Engineer: The target is a heme NO-binding domain-containing protein from an unclassified Shimia: MKGIVFVELVRMAESALGEDVVDEILDKTELESDGAFSVVGNYPCRELLTIVEAIGARVKVPVEDLHEQFGQWMFARFVESYPVFFEGKTDGFDMLESIENQVHVEVRKLYPEVELPSFTTERLSADQFKMVYDSERPLHHFCKGMIQSCMEHFQQEVDLQMVDRSQGGRFTAEFTLQKAA

The starting design is a 72-residue minibinder: GKSSRELFEELLSEVADVLSDEDIEDARRAFERQVKKGKPESILDGLKEAKYFKEYGLDPREVLALVAFLIQ

This is the structural model for those sequences.
Amino acid sequence: MKGIVFVELVRMAESALGEDVVDEILDKTELESDGAFSVVGNYPCRELLTIVEAIGARVKVPVEDLHEQFGQWMFARFVESYPVFFEGKTDGFDMLESIENQVHVEVRKLYPEVELPSFTTERLSADQFKMVYDSERPLHHFCKGMIQSCMEHFQQEVDLQMVDRSQGGRFTAEFTLQKAA
Amino acid sequence: GKSSRELFEELLSEVADVLSDEDIEDARRAFERQVKKGKPESILDGLKEAKYFKEYGLDPREVLALVAFLIQ
Repeated sequence: MKGIVFVELVRMAESALGEDVVDEILDKTELESDGAFSVVGNYPCRELLTIVEAIGARVKVPVEDLHEQFGQWMFARFVESYPVFFEGKTDGFDMLESIENQVHVEVRKLYPEVELPSFTTERLSADQFKMVYDSERPLHHFCKGMIQSCMEHFQQEVDLQMVDRSQGGRFTAEFTLQKAA
Repeated sequence: GKSSRELFEELLSEVADVLSDEDIEDARRAFERQVKKGKPESILDGLKEAKYFKEYGLDPREVLALVAFLIQ
């Protein structure tokens, strides 16, 4: 996992808790990196999960909620860094549909052998949209946070439901987005 | 050949103009910890990657942010 993910997680945590609290958490957490992350580094996804668990234990917040908040944080960074992927999108459903067909294509040009999460989408009706996250990584709550921020970016009120269908070492989540009445 | 530290300083100097001061400090700190553990390769490979993107006119921070968004 790219080090910028870890740098941004620490920044989000420092923004919420202050540097002294985050330093204490990282000092007490056994990490191969010793909490010394760099945007140019690469680190195991397990270290991300371990840090989120440590934060959750300290502040008594469920890890699922922290992953969702981090997904929202990272979406804001994506908007800032890649506004070109939002050009020509008319709404959040258009954006969500484009992830597999446009954004993943660009990543594979840079990293031809990278393993990426699978995102399949379906327009169920004029008012209902379905998206399926499938990956080796347990980041479906992070994905939920990103979806929430995507719809907010396009100022679309939706009811978002997630159903966990993970099995066989794969993490699969079905997201149903229903337009508000 | 060059030592890991000599290679680190050379690679860092070649991409320092596209990194923030904080990114540079983070890279130095991470490198020192990896050297202590006999594992400097991850930071060196990451710096070579950043240099490659820069040579092709790509912003390394934007590329890394894109990859971080999608590798979840």

How does it sit?

Analyst: Its helix 4 lays L66, F69 and L70 against a hydrophobic target surface that includes F78, V103 and V107. Helices 2 and 3 add salt bridges to target R11, D34 and K2. All structures and outcomes here are computed, with effects judged by comparing predicted interfaces, not by measurement.

Engineer: What does I71L do, at the end of helix 4?

Analyst: It is predicted to leave binding about the same, so the starting design stays. Leucine keeps the contact with target V114 and the backbone hydrogen bond to R137. It also reaches target L116, without evident benefit.

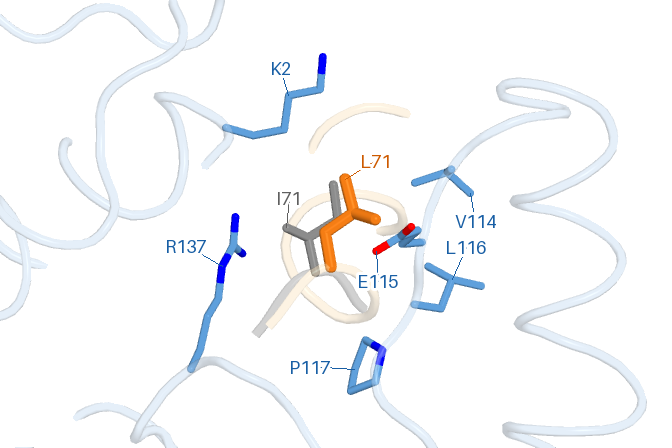
I71L near target V114, L116 and R137, with the old side chain gray, the new one orange and target residues blue. Throughout, dashed lines are the polar contacts of just the one model drawn; a bond that most other predictions lack is treated as absent in the text.

Engineer: And K37Q/E49S?

Analyst: That design is inferior by the score and is dropped. Glutamine still bonds to the backbone of target E32 but loses the salt bridge to D34. Serine gives up the bridge to target K2 and the hydrogen bond to Y111. Either loss could be responsible.

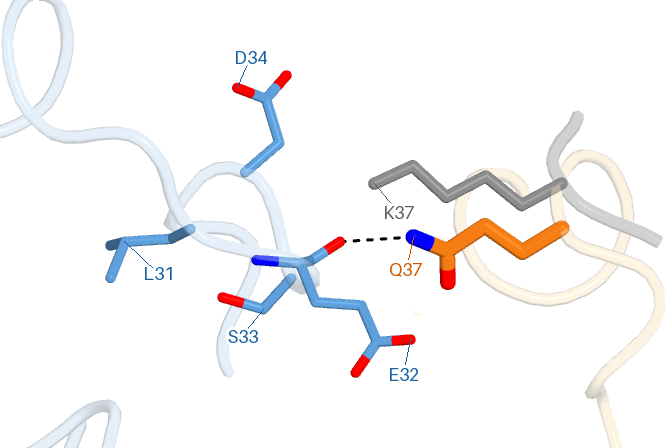
K37Q beside target E32 and D34.

Engineer: What about G46A in helix 3?

Analyst: It is predicted to impair binding severely and is discarded. The glycine only grazes target V40, and with alanine the binder cannot be placed reliably. There may be no room for even a methyl group.

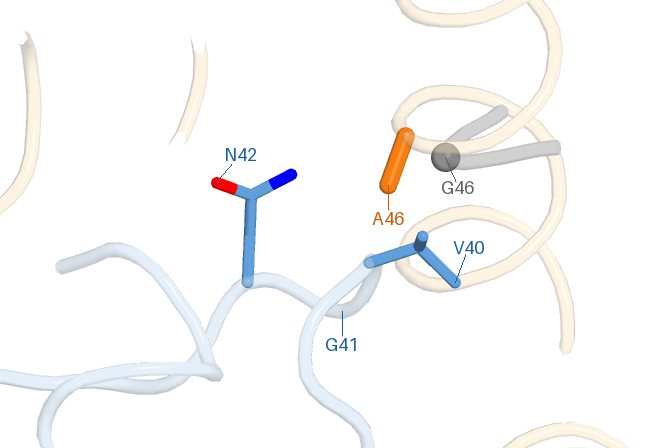
G46A beside target V40, G41 and N42.

Engineer: How does K39Y/R61D fare?

Analyst: It is inferior by the score, so the starting design remains. Binder K39 pairs with target E32, while R61 sits near the like charge of target R11. Aspartate might ease that repulsion, but tyrosine cannot form the salt bridge. The variant's placement is too uncertain to say which matters.

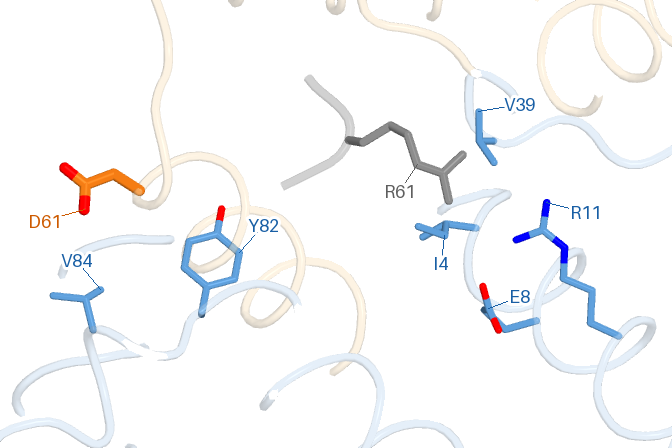
R61D laid onto the earlier design's pose, near target E8 and R11.

Engineer: What about I71E/Q72L, at the C-terminus?

Analyst: This is predicted to improve binding and becomes the best design so far. Glutamate leaves target V114 to form a salt bridge with R137 and a hydrogen bond to the K2 backbone. Residue 72 trades a backbone bond to target Y133 for a place among V5, M74, F142 and M146. That greasy setting plausibly suits leucine, though the two changes share the credit.

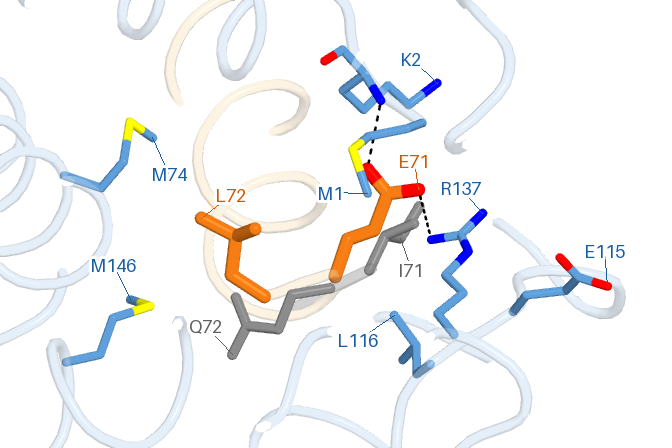
I71E/Q72L with target K2, M74, R137 and M146.

Engineer: And A27L in helix 2?

Analyst: The design is inferior by the score and is set aside. Alanine skims target S38 and V40, whereas leucine rests against S38. Bulk beside a polar loop residue may be unhelpful, but the contacts show no clear cause.

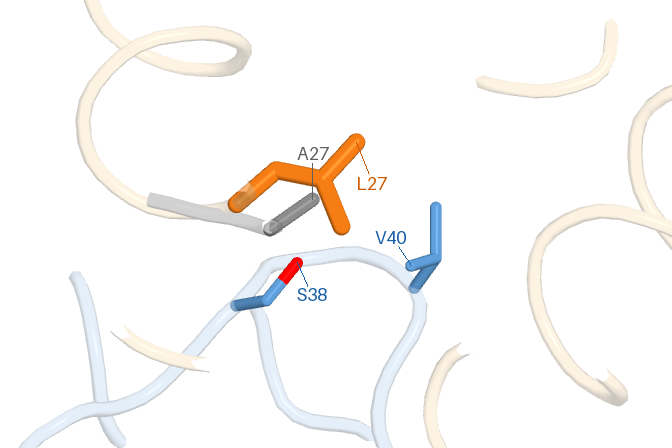
A27L beside target S38 and V40.

Engineer: What follows from L19I/A65K?

Analyst: The pair is predicted to impair binding and is not kept. Isoleucine loses leucine's faint contact with target V40. Lysine reaches target I4, giving up alanine's fit against Y82 and F85, aromatic rings that probably prefer a small nonpolar neighbour. Binder E22 also loses its bridge to target R11.

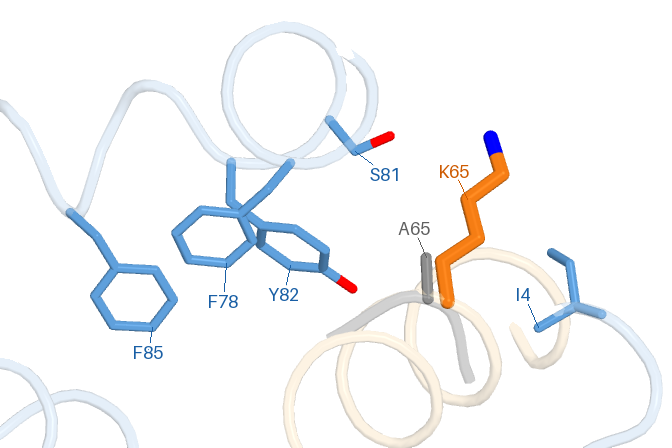
A65K with target I4, Y82 and F85.

Engineer: What does E22I do?

Analyst: It is inferior by the score, so glutamate stays. The salt bridge with target R11 gives way to a glancing contact, and binder A65 slips off target Y82 and F85. This single change suggests that the charge pair matters.

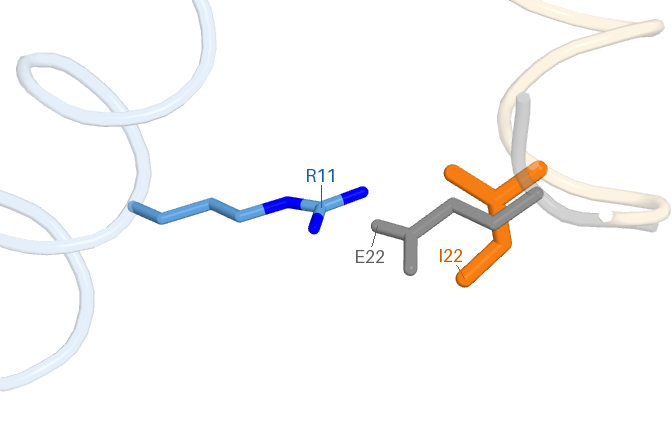
E22I beside target R11.

Engineer: And L66A/A68H in helix 4?

Analyst: That is predicted to impair binding and is rejected. Leucine spans target F85, V103 and V107, while alanine hardly reaches V107. Residue 68 shifts from target K2 to M74. Lost hydrophobic burial is a likely cost, although histidine may contribute.

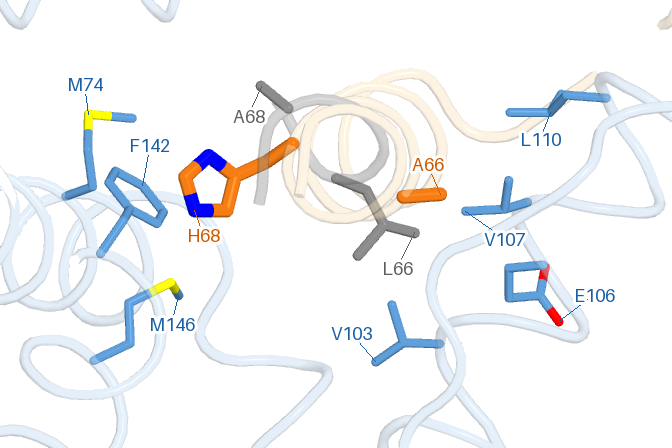
L66A/A68H with target M74, V103 and V107.

Engineer: How about F53Y/E71I?

Analyst: It is inferior by the score, and neither change is kept. Tyrosine retains the contacts with target L110 and Y111 and adds a hydrogen bond to Y111. Isoleucine returns to target V114, losing the R137 salt bridge and the K2 backbone bond. The added hydrogen bond does not ensure a better design.

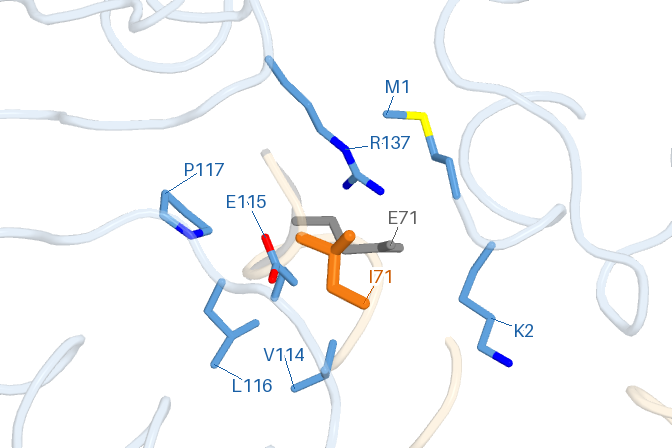
E71I with target K2, V114 and R137.

Engineer: What about L19F/S42I?

Analyst: This design is superior by the score and is now the best design so far. Phenylalanine covers target V39 and V40, which leucine scarcely reaches. Isoleucine exchanges serine's hydrogen bond to the target N42 backbone for contact with Y43. Both add nonpolar contact along one loop, which may explain the gain.

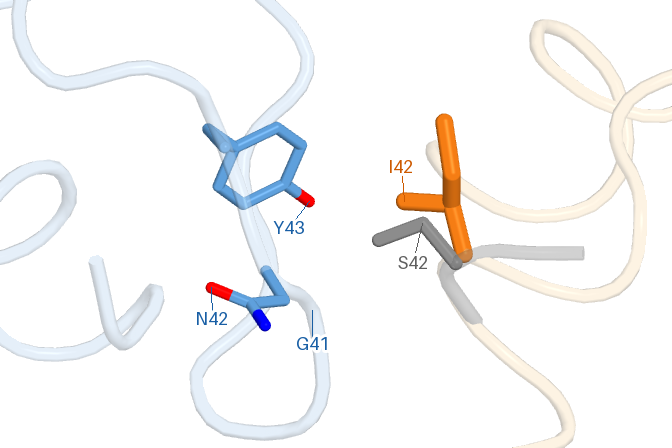
S42I beside target N42 and Y43.

Engineer: And A68T/L72N?

Analyst: These are predicted to impair binding and are left behind. Threonine moves from target K2 to I4 and V5. Asparagine keeps target F142 and meets L139, but loses M1, V5 and M74. A polar amide is probably a poor match there, though its effect is not isolated.

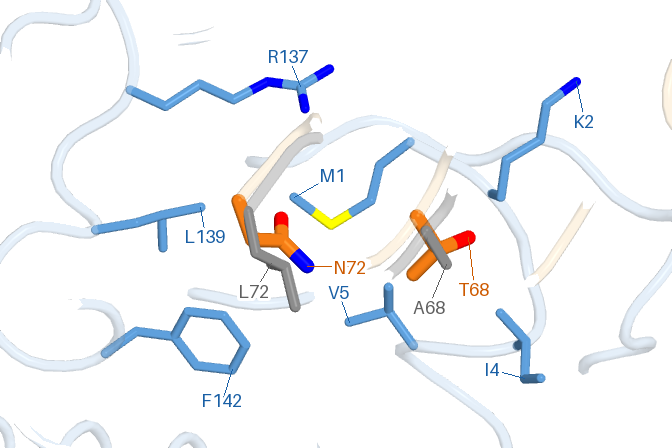
A68T/L72N with target I4, V5, L139 and F142.

Engineer: What does R33K do in helix 2?

Analyst: The design is about level by the score, so arginine stays. Both side chains lie against target A36, and lysine also touches D34. Either long, positive residue seems acceptable.

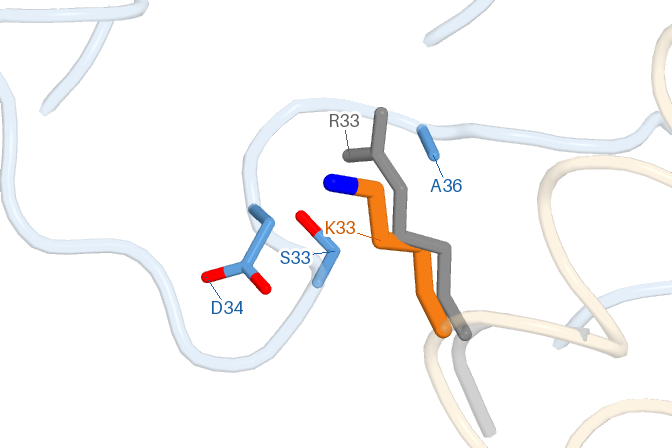
R33K beside target D34 and A36.

Engineer: And I42S/E71I, restoring two starting residues?

Analyst: Predicted binding is essentially unchanged, and the best design so far stands. Serine regains its bond to the target N42 backbone, while isoleucine loses the K2 backbone bond and only brushes M1, P117 and L139. This hints that binder F19 and L72 contribute more to the earlier gains than their partners, though the two reversions could offset each other.

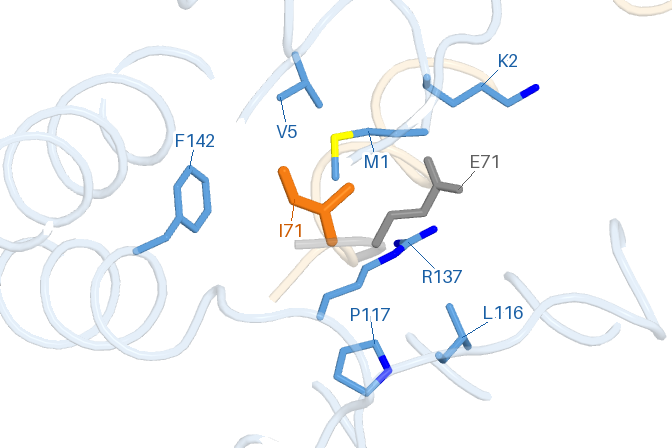
E71I with target M1, P117 and R137.

Engineer: How does V67R/L70A fare?

Analyst: It is predicted to improve binding greatly and becomes the best design so far. Arginine keeps valine's contacts with target K2, V107 and Y111, adds V114 and hydrogen-bonds to N42, despite the positive charge of K2 nearby. Alanine gives up target V103 but keeps V107, touches L116 and makes a backbone hydrogen bond to H104. The smaller residue may let the helix settle while arginine reaches farther, but neither change appears alone.

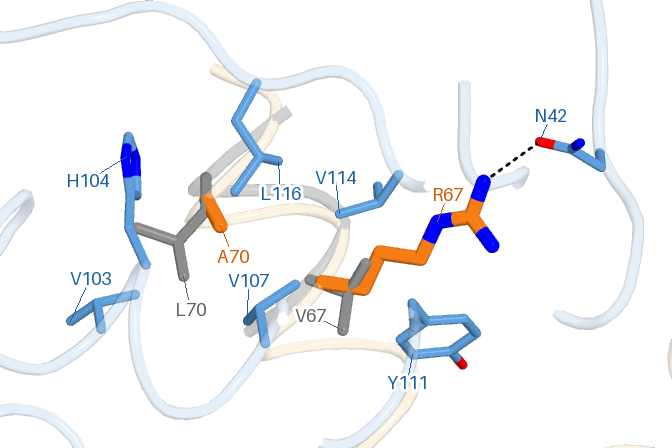
V67R/L70A with target N42, H104, V107, Y111 and L116.

Engineer: What about D45N in helix 3?

Analyst: It is superior by the score and takes over as the best design so far. Neither residue touches the target consistently, so direct contacts do not explain this. Elsewhere, binder A30 gains target F37, and binder Q34 shifts its hydrogen bond from target E32 to S33. Removing the charge may act indirectly.

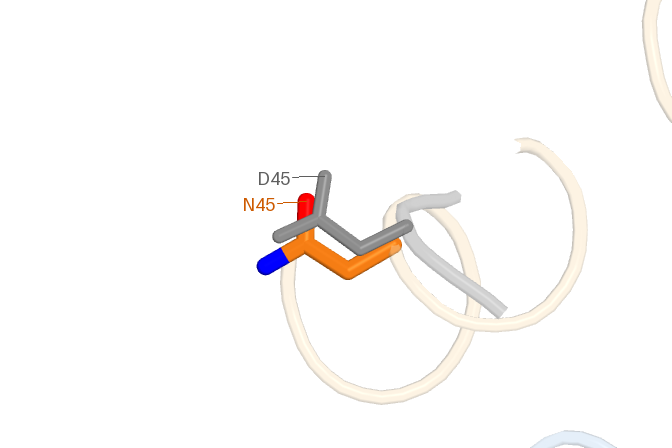
D45N, with no target residue close enough to be drawn.

Engineer: And F19P/E49D?

Analyst: That design is far inferior by the score and is dropped. Proline loses target V39 and V40. Aspartate keeps the negative charge but seems too short, losing the salt bridge to target K2 and the hydrogen bond to Y111. Both changes may contribute.

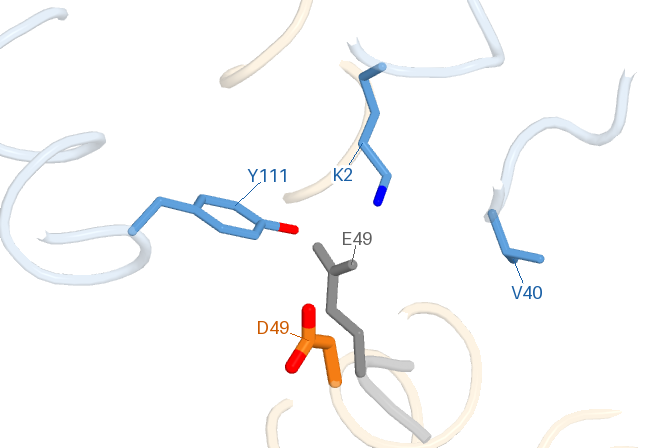
E49D with target K2 and Y111.

Engineer: Which design is best overall?

Analyst: The one carrying L19F/S42I/D45N/V67R/L70A/I71E/Q72L. It is far superior to the start by the score, and its predicted interface is confident. Its sequence is: GKSSRELFEELLSEVADVFSDEDIEDARRAFERQVKKGKPEIILNGLKEAKYFKEYGLDPREVLALRAFAEL

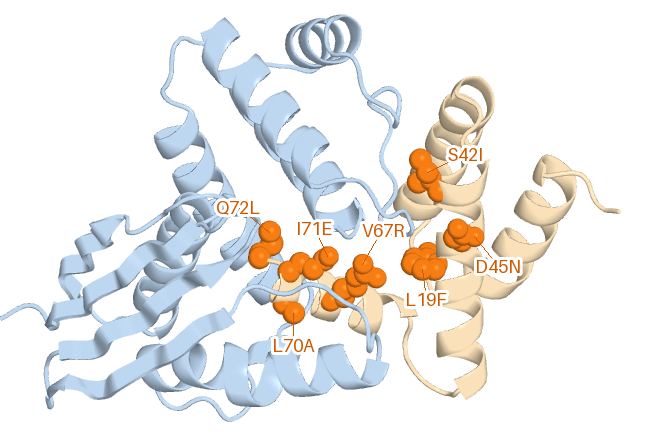
The final complex, with the target pale blue, the binder pale orange and side chains that differ from the start as orange spheres.

Engineer: What does this target want from a binder?

Analyst: The predictions favor a nonpolar core: binder A65, L66, F69 and L72 against the target surface lined by M74, F78, F85, V107 and M146. They favor long R67 together with small A70 near target V107, and an aromatic at binder position 19 over target V39 and V40.

Around that core, they favor charge partners with enough reach: binder E22 for target R11, E49 for K2 and Y111, and probably K39 for E32. Neutral asparagine is preferred to aspartate at binder position 45, while 33, 42 and 71 appear more tolerant.

On the binder, the predictions argue against enlarging G46 or A27 and against replacing E22 with a hydrophobic residue. From paired changes, and so less firmly, they also disfavor shortening E49 or L66 and putting polar side chains at 65 or 72.